# Designing a minibinder against a Bacteroidota thioesterase

An exposed β-strand poses a double chemical problem: its backbone needs hydrogen-bond partners, while its side chains mix greasy and charged groups. The target, a thioesterase from Bacteroidota, offers such a strand, flanked by a helix and an N-terminal loop. All structures and outcomes here are computed, with each effect judged by comparing modelled interfaces, and nothing is measured.

Target sequence: MARVKIDMPSAYRFSCAIPVRIGDVNYGGHLGNDAVVSILHESRLQFLASIGCTELDAFGTAMIMADLAVLYKGEGFYGDILTVEVTADELTSAGFDLFYRISAERDGKTAVLAEAKTGMICFNYEQRKVARLPEALKQKLI

Starting binder, 78 residues: SRRVPVTLVDEDGEEYDVPMPESIARVLREADGDGRVRVENLPGFDLALPDSVVLLVTFEDEDGEPQELLLVVRRQRQ

This is the structural model for those sequences.
């Protein structure tokens, strides 16, 4: 029977490695739900850096997270080295979605631990208004 | 992807209108009709997002397997 899924893109253009630290695990010895969100944020920053951006400076605008969804699919443990794959999709005039897949290696096999999506909105902090997606940023995301 | 609003009610009776993909909304409506959905507000969850609420939605899929979905909802005061 079908399980709930986030509609994930067919390919991811960026990946990074993030170790699970002891502070990331809960009393049950598993990667905590809050730690997963922090790992997503770290991977987002690494992705943005790979295209020459930060959340505060992306070709003349900032960006903010408008929403987040995380589907937890497996357990992470202290000592895991997580692979976080990130890609952008669903571009609009003022924003885009980032899609994430977190996995770990288990006995030579890849286990998917979480799938996630963040809605990103370009934002001008001085004017406190939503901004247009800069063309230069758009070109880096496609 | 299409997003539809879903009203979630936490254990304290607080209501939240949460946009989510239609496929997820359908599963949650079916599970909620059978009393298989639990919604927890996680107020100590530090996401560095002002005016947001973090909800943990626990439900059973059609096969009875437990699923956990974390949602961040921005409070709208404008």
């Amino acid at each position: 029977m079908a399980r709930v899924k986030i509609d994930m893109p067919s390919a991811y253009r960026f990946s990074c490695a993030i170790p699970v630290r002891i502070g990331d695990v809960n009393y049950g010895g598993h990667l905590g739900n809050d730690a997963v969100v922090s790992i997503l944020h770290e991977s987002r920053l690494q992705f943005l850096a790979s295209i020459g951006c930060t959340e505060l400076d992306a070709f003349g605008t900032a960006m903010i997270m408008a929403d987040l969804a995380v589907l937890y699919k497996g357990e992470g443990f202290y000592g895991d080295i997580l692979t976080v794959e990130v890609t952008a999709d669903e571009l609009t005039s003022a924003g885009f979605d980032l899609f994430y897949r977190i996995s770990a290696e288990r006995d030579g096999k890849t286990a998917v631990l979480a799938e996630a999506k963040t809605g990103m909105i370009c934002f001008n902090y001085e004017q406190r208004k939503v901004a247009r997606l800069p063309e230069a940023l758009k070109q880096k995301l496609i | 992807s299409r997003r539809v609003p879903v009203t979630l009610v936490d254990e304290d009776g607080e209501e939240y209108d949460v946009p989510m993909p239609e496929s997820i909304a359908r599963v949650l409506r079916e599970a909620d009709g059978d009393g298989r959905v639990r919604v927890e507000n996680l107020p100590g969850f530090d996401l560095a997002l002002p005016d947001s609420v973090v909800l943990l939605v626990t439900f059973e899929d059609e096969d009875g397997e437990p699923q956990e979905l974390l949602l961040v909802v921005r409070r709208q005061r404008q």

Initially, the binder's E68, L70 and V72 pair backbone to backbone with target Y72, V70 and L68. Below, target residues are marked as such, and all others are the binder's. Each mutant is compared with the parent, the best design so far.

## I24->Y, E30->A, V72->I

Helix residue I24 rests on target V4, E30 has no steady contact, and V72 pairs with target L68. Is this mutant predicted to bind more strongly?

Prediction: Yes, far more strongly, and it becomes the parent. The pose shifts. Y24 packs on target I6, D67, L68, A69 and K117 and hydrogen-bonds to D67, K117 and the A69 backbone. A30 meets target A2, and I72 keeps the pairing. A ring with a polar tip plausibly suits this mixed surface, though its contribution is not isolated.

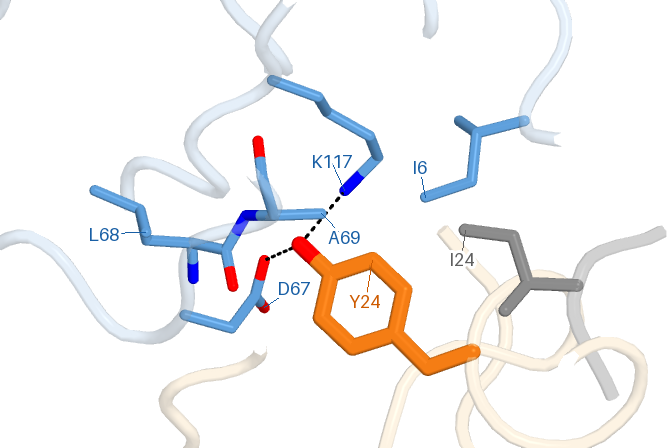
I24->Y beside target I6, D67, L68, A69 and K117, with the old side chain gray, the new one orange and target residues blue. The close-ups each come from a single predicted structure, whose polar contacts are dashed; the discussion ignores those that don't recur across predictions.

## Y24->W, L49->V, E62->L, L69->Y

Y24 holds its hydrogen bonds, L49 touches target M65 and A66, E62 salt-bridges target R3, and L69 contacts target I6, V70 and L71. What's the verdict?

Prediction: Very unfavourable, with no reliable pose. Tryptophan lacks the hydroxyl and leucine the charge, so lost polar contacts may contribute.

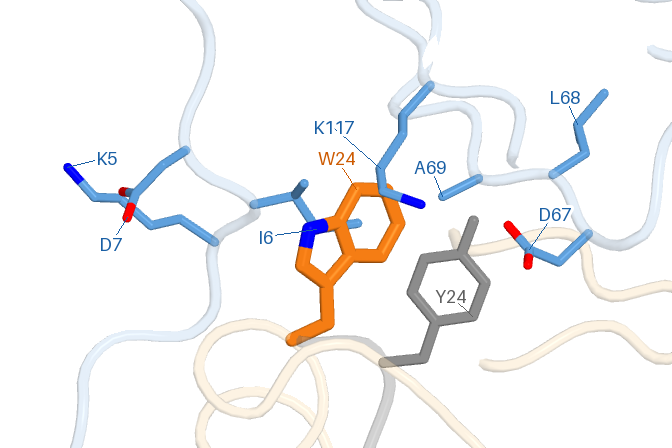
Y24->W near target I6, D67, A69 and K117.

## S23->G, L70->Y

S23 has no steady partner, while L70 pairs with target V70 and packs against target L68 and Y72. True or false: this mutant would outperform the parent.

Prediction: False, it would fall far short, and its placement is uncertain. Tyrosine may crowd the paired strands, or glycine may loosen the helix.

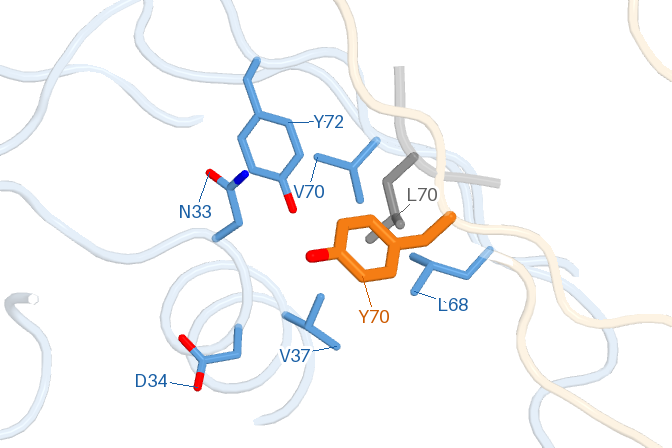
L70->Y among target V37, L68, V70 and Y72.

## A30->M, E62->Q, L69->D

A30 touches target A2, E62 bridges to target R3, and L69 lies against target I6, V70 and L71. Do these changes improve binding, or are they a liability?

Prediction: They are a serious liability, leaving no dependable pose. Aspartate among hydrocarbon side chains is probably costly, and glutamine cannot form the salt bridge.

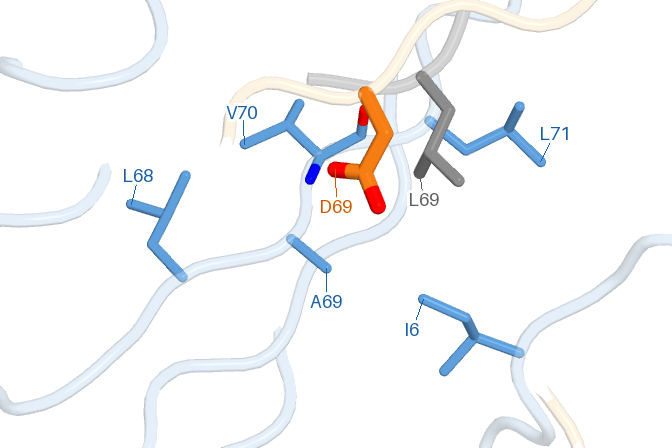
L69->D near target I6, V70 and L71.

## Y24->I, D34->N, I72->V, R74->L

Y24 bonds to target D67 and K117, D34 grazes target M1, and I72 and R74 pair with target L68 and A66. Is stronger binding expected?

Prediction: No, it appears far weaker. The pose shifts and I24 returns to target V4. V72 stays paired, L74 loses its backbone bond, and N34 has no partner. Undoing two earlier changes supports, without proving, a central role for Y24.

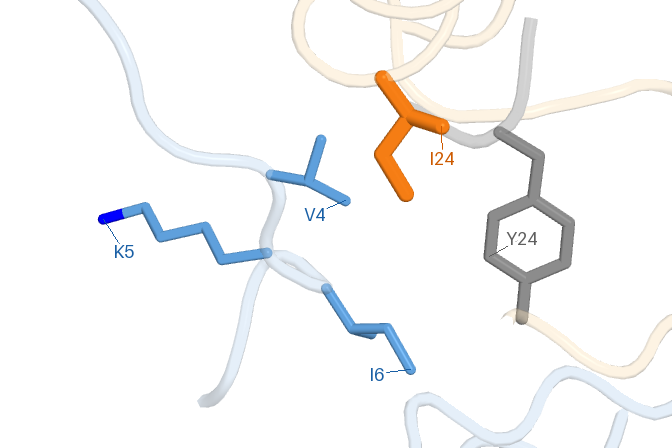
Y24->I beside target V4, K5 and I6.

## V18->L, V27->A

V18 has no steady contact, and helix residue V27 sits on target V4. How does this pair fare?

Prediction: Favourably: binding improves, and both changes carry forward. L18 remains off the interface and A27 only brushes target V4 and K5. S23 now hydrogen-bonds to target K117, R26 salt-bridges target D7, and Y24 trades some contacts for a bond to the target K117 backbone. The smaller alanine may let the helix settle differently.

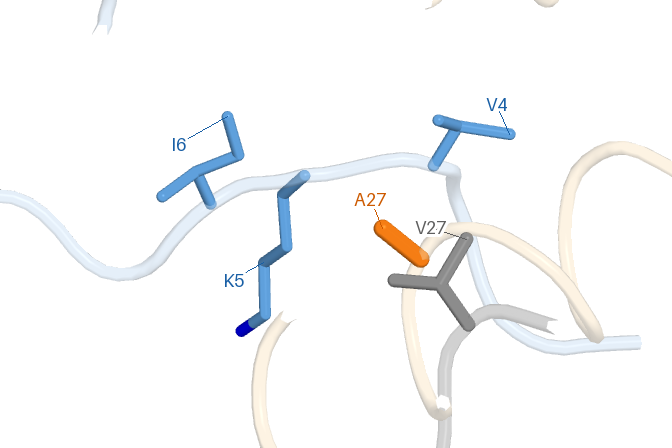
V27->A beside target V4, K5 and I6.

## S23->N, E68->H, L71->M, I72->R

S23 bonds to target K117, E68 to target N33 and Y72, and L71 and I72 pack on target A69 and L68. True or false: this mutant would beat the parent.

Prediction: False, it would do far worse, with no credible pose. Arginine may be a poor neighbour for the target's leucine, but any of these changes could contribute.

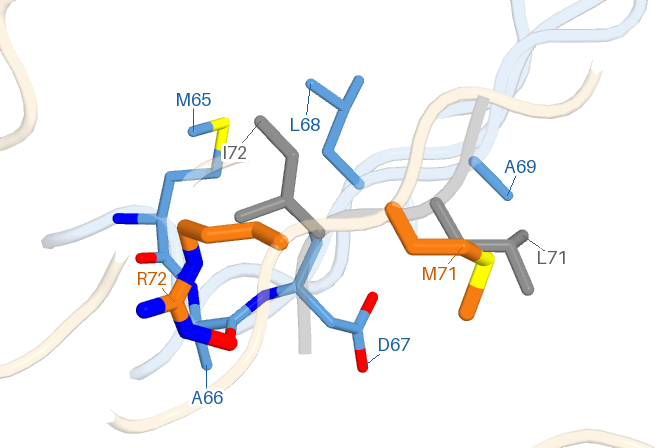
I72->R and L71->M near target D67, L68 and A69.

## Y24->D, L49->K

Y24 spans target D67, L68, A69 and K117, and L49 touches target A66. Is adding these charges a help or a liability?

Prediction: A major liability. D24 contacts target K5 instead, K49 skims target I64, and L70 loses some packing. Aspartate cannot supply the ring's surface and may be repelled by target D67.

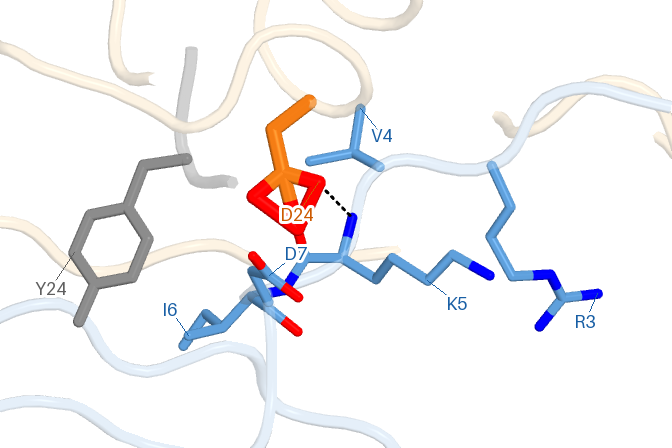
Y24->D beside target V4, K5 and I6.

## L47->M, F59->M, E68->W, L70->D

L47 grazes target M65, F59 covers target V4 and L71, and E68 and L70 pair with target Y72 and V70. Should this mutant bind more tightly?

Prediction: No, it appears much weaker and finds no convincing pose. Burying aspartate beside target L68 and V70 is one plausible cause.

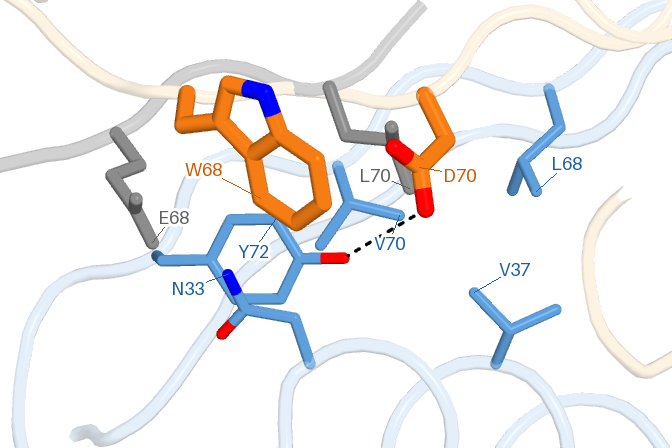
L70->D and E68->W near target N33, L68, V70 and Y72.

## D34->Q, G35->P, E68->R

Loop residues D34 and G35 have no steady contacts, while E68 bonds to target N33 and Y72. What's the verdict here?

Prediction: Strongly unfavourable. R68 keeps those bonds and adds a salt bridge to target E75, but the pose shifts, breaking the bonds from S23 to target K117 and Y24 to target D67. Q34 and P35 stay off the interface, so they may act through loop shape.

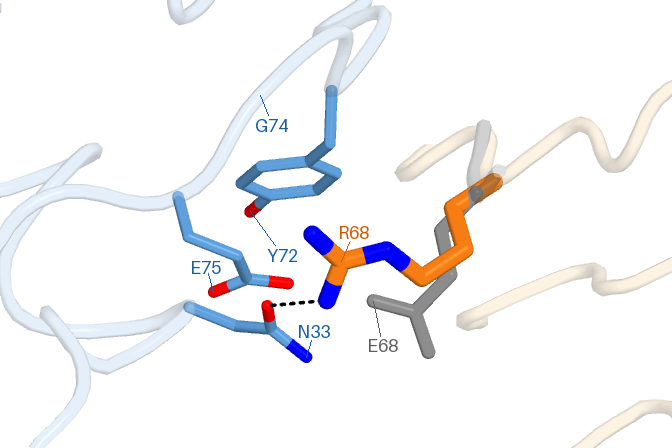
E68->R beside target N33, Y72 and E75.

## L47->M, L70->M, L71->M

L47 brushes target M65, L70 packs on target L68, V70 and Y72, and L71 meets target A69. True or false: methionines would outperform these leucines.

Prediction: False, they would underperform. M47 loses contact, M70 lets go of target L68, and M71 stays on target A69. S23 and R26 lose their polar links. Flexible methionine may fit less snugly than branched leucine.

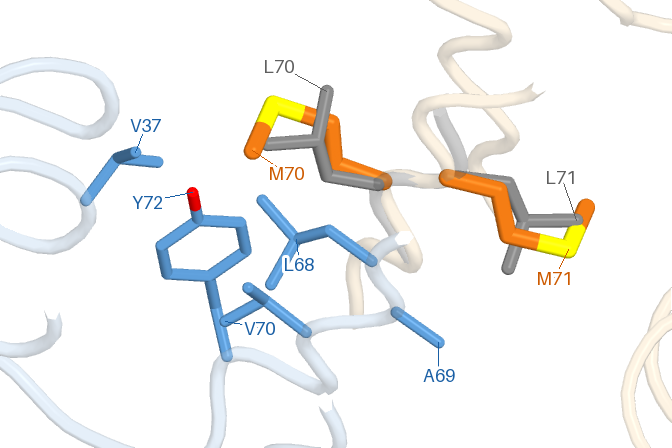
L70->M and L71->M beside target L68, A69, V70 and Y72.

## F45->M, L49->F, E68->R, R74->A

F45 rests on target V37, L49 on target A66 and E68 on target Y72, while R74 has no steady partner. Do these changes help or hurt binding?

Prediction: They hurt it. Yet M45 touches target D34 and V37, F49 meets target M65, R68 bridges to target E75, and A74 pairs with target A66. These contacts do not explain the decline.

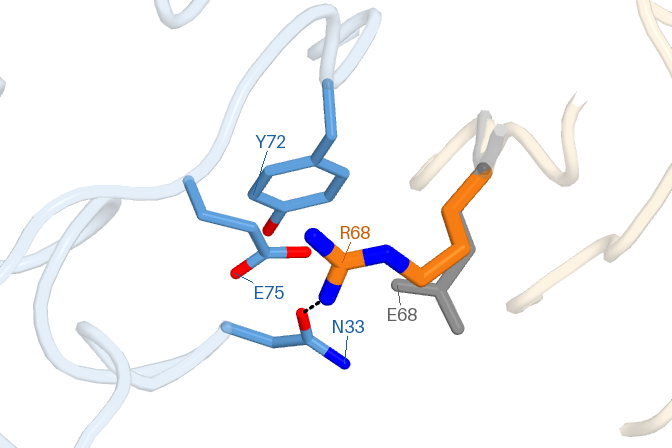
E68->R with target N33, Y72 and E75.

## P21->D, E62->I, E68->F

P21 packs on target D67, E62 bridges to target R3, and E68 bonds to target N33 and Y72. Is tighter binding predicted?

Prediction: No, it appears far weaker. D21 bridges to target K117, I62 touches target M1, and F68 pairs with target V70 in a shifted pose. Y24 loses target D67, perhaps because D21 draws the helix out of position.

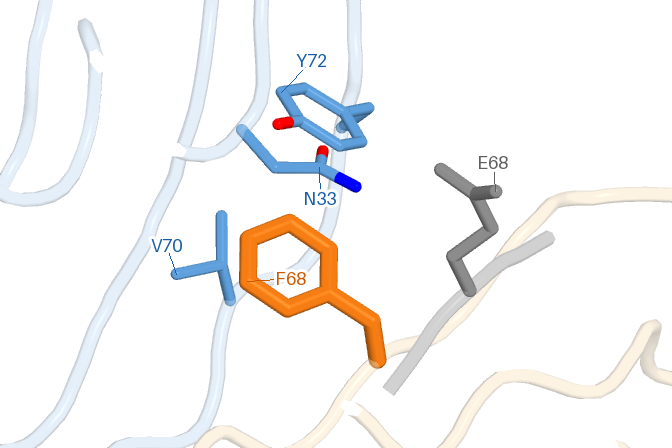
E68->F beside target N33, V70 and Y72.

## F45->Y, E68->L, L69->T, I72->T

F45 touches target V37, E68 bonds to target N33, L69 grazes target I6 and V70, and I72 packs on target L68. How does this set fare?

Prediction: Very poorly, with no trustworthy pose. Leucine cannot replace glutamate's side-chain hydrogen bond, and the threonines probably thin the strand's nonpolar packing.

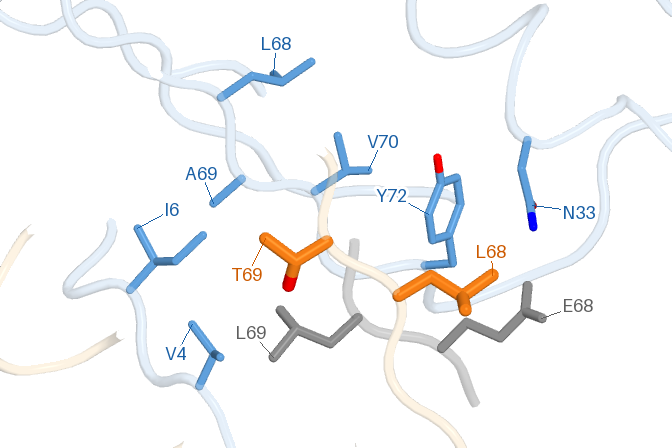
E68->L and L69->T near target I6, N33, V70 and Y72.

## S1->K, L56->F, F59->Y, E68->Q

S1 bonds to target D97, L56 brushes target N33, F59 covers target V4 and L71, and E68 bonds to target N33. True or false: this mutant would surpass the parent.

Prediction: False, it would trail far behind. K1 bridges to target E90 and F56 meets target N33 and Y72, but Y59 loses target L71 and Q68 loses target N33. S23 and R26 lose their links too, which may outweigh the gains.

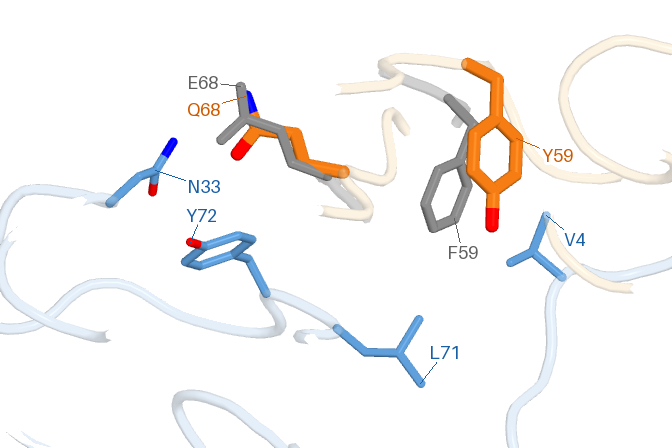
E68->Q and F59->Y beside target V4, N33, L71 and Y72.

## G35->P, F45->M, F59->W, E68->R

G35 has no steady contact, F45 touches target V37, F59 covers target V4 and L71, and E68 bonds to target N33 and Y72. Is this combination an asset or a liability?

Prediction: An asset: binding improves, and it becomes the parent. R68 adds the bridge to target E75, M45 keeps target V37, W59 keeps target V4, and L42 gains target D34. P35 stays off the interface. Only W59 is new, the others having appeared in weaker mutants, so the benefit seems to depend on context.

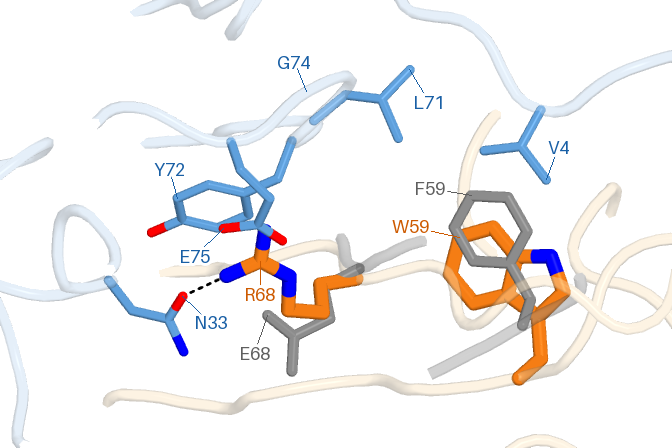
E68->R and F59->W beside target V4, N33, Y72 and E75.

## E11->D, E14->R, G44->D, Q67->G

Of these residues, only Q67 reaches the target, grazing its Y72. Is this mutant expected to bind more strongly?

Prediction: No, it appears weaker. None of the new residues makes steady contact, and L42 loses target D34. The cause is unclear, though glycine may destabilize the pairing strand.

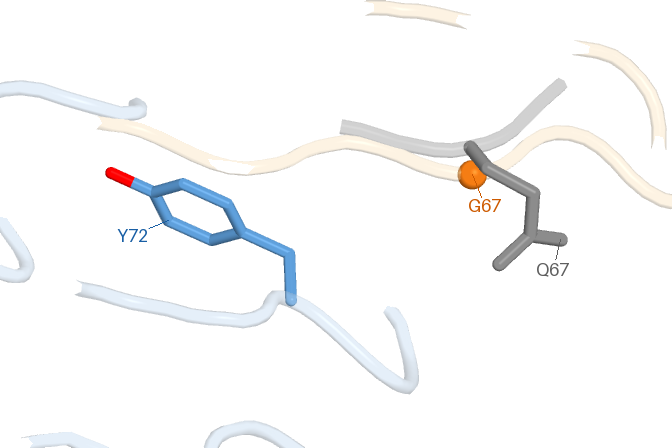
Q67->G near target Y72.

## A27->R, A30->D, R68->K, L70->E

A27 and A30 lie by target V4, R68 bridges to target E75, and L70 pairs with target V70 and packs on target Y72. What's the verdict on these changes?

Prediction: Highly unfavourable, with no reliable pose. Three nonpolar positions become charged, and stripping water from those charges is probably costly.

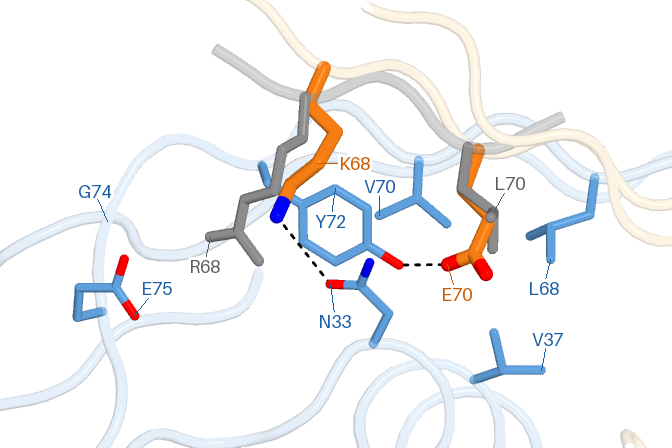
R68->K and L70->E near target N33, V70, Y72 and E75.

## What this target wants

The best design carries V18->L, I24->Y, V27->A, E30->A, G35->P, F45->M, F59->W, E68->R and V72->I, and is predicted to bind far better than the start.

Final sequence: SRRVPVTLVDEDGEEYDLPMPESYARALRAADGDPRVRVENLPGMDLALPDSVVLLVTWEDEDGEPQRLLLIVRRQRQ

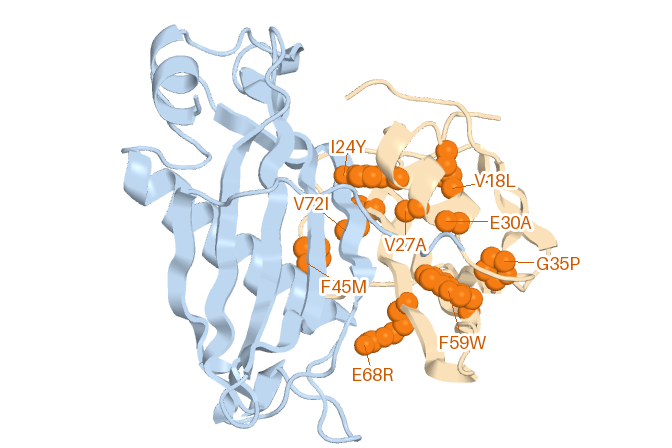
The final complex, with the target pale blue, the binder pale orange and changed side chains as orange spheres.

The predictions favor a binder strand paired through positions 68, 70 and 72 with target Y72, V70 and L68. Leucines at 69 to 71 and isoleucine at 72 suit its nonpolar neighbours. Position 68 favors a long polar side chain that reaches target N33, with arginine also reaching target E75.

On the helix, they favor tyrosine at 24, packing across the target strand and bonding to target D67 and K117. S23 and R26 add links to target K117 and D7. Alanines at 27 and 30 and an aromatic ring at 59 fit around target V4, while nonpolar residues at 45 and 49 cover target V37 and A66.

Because changes always come in groups, these preferences are inferences. The predictions argue against replacing Y24, putting charges at positions 69, 70 or 72, and gaining a salt bridge at the cost of the helix's hydrogen bonds.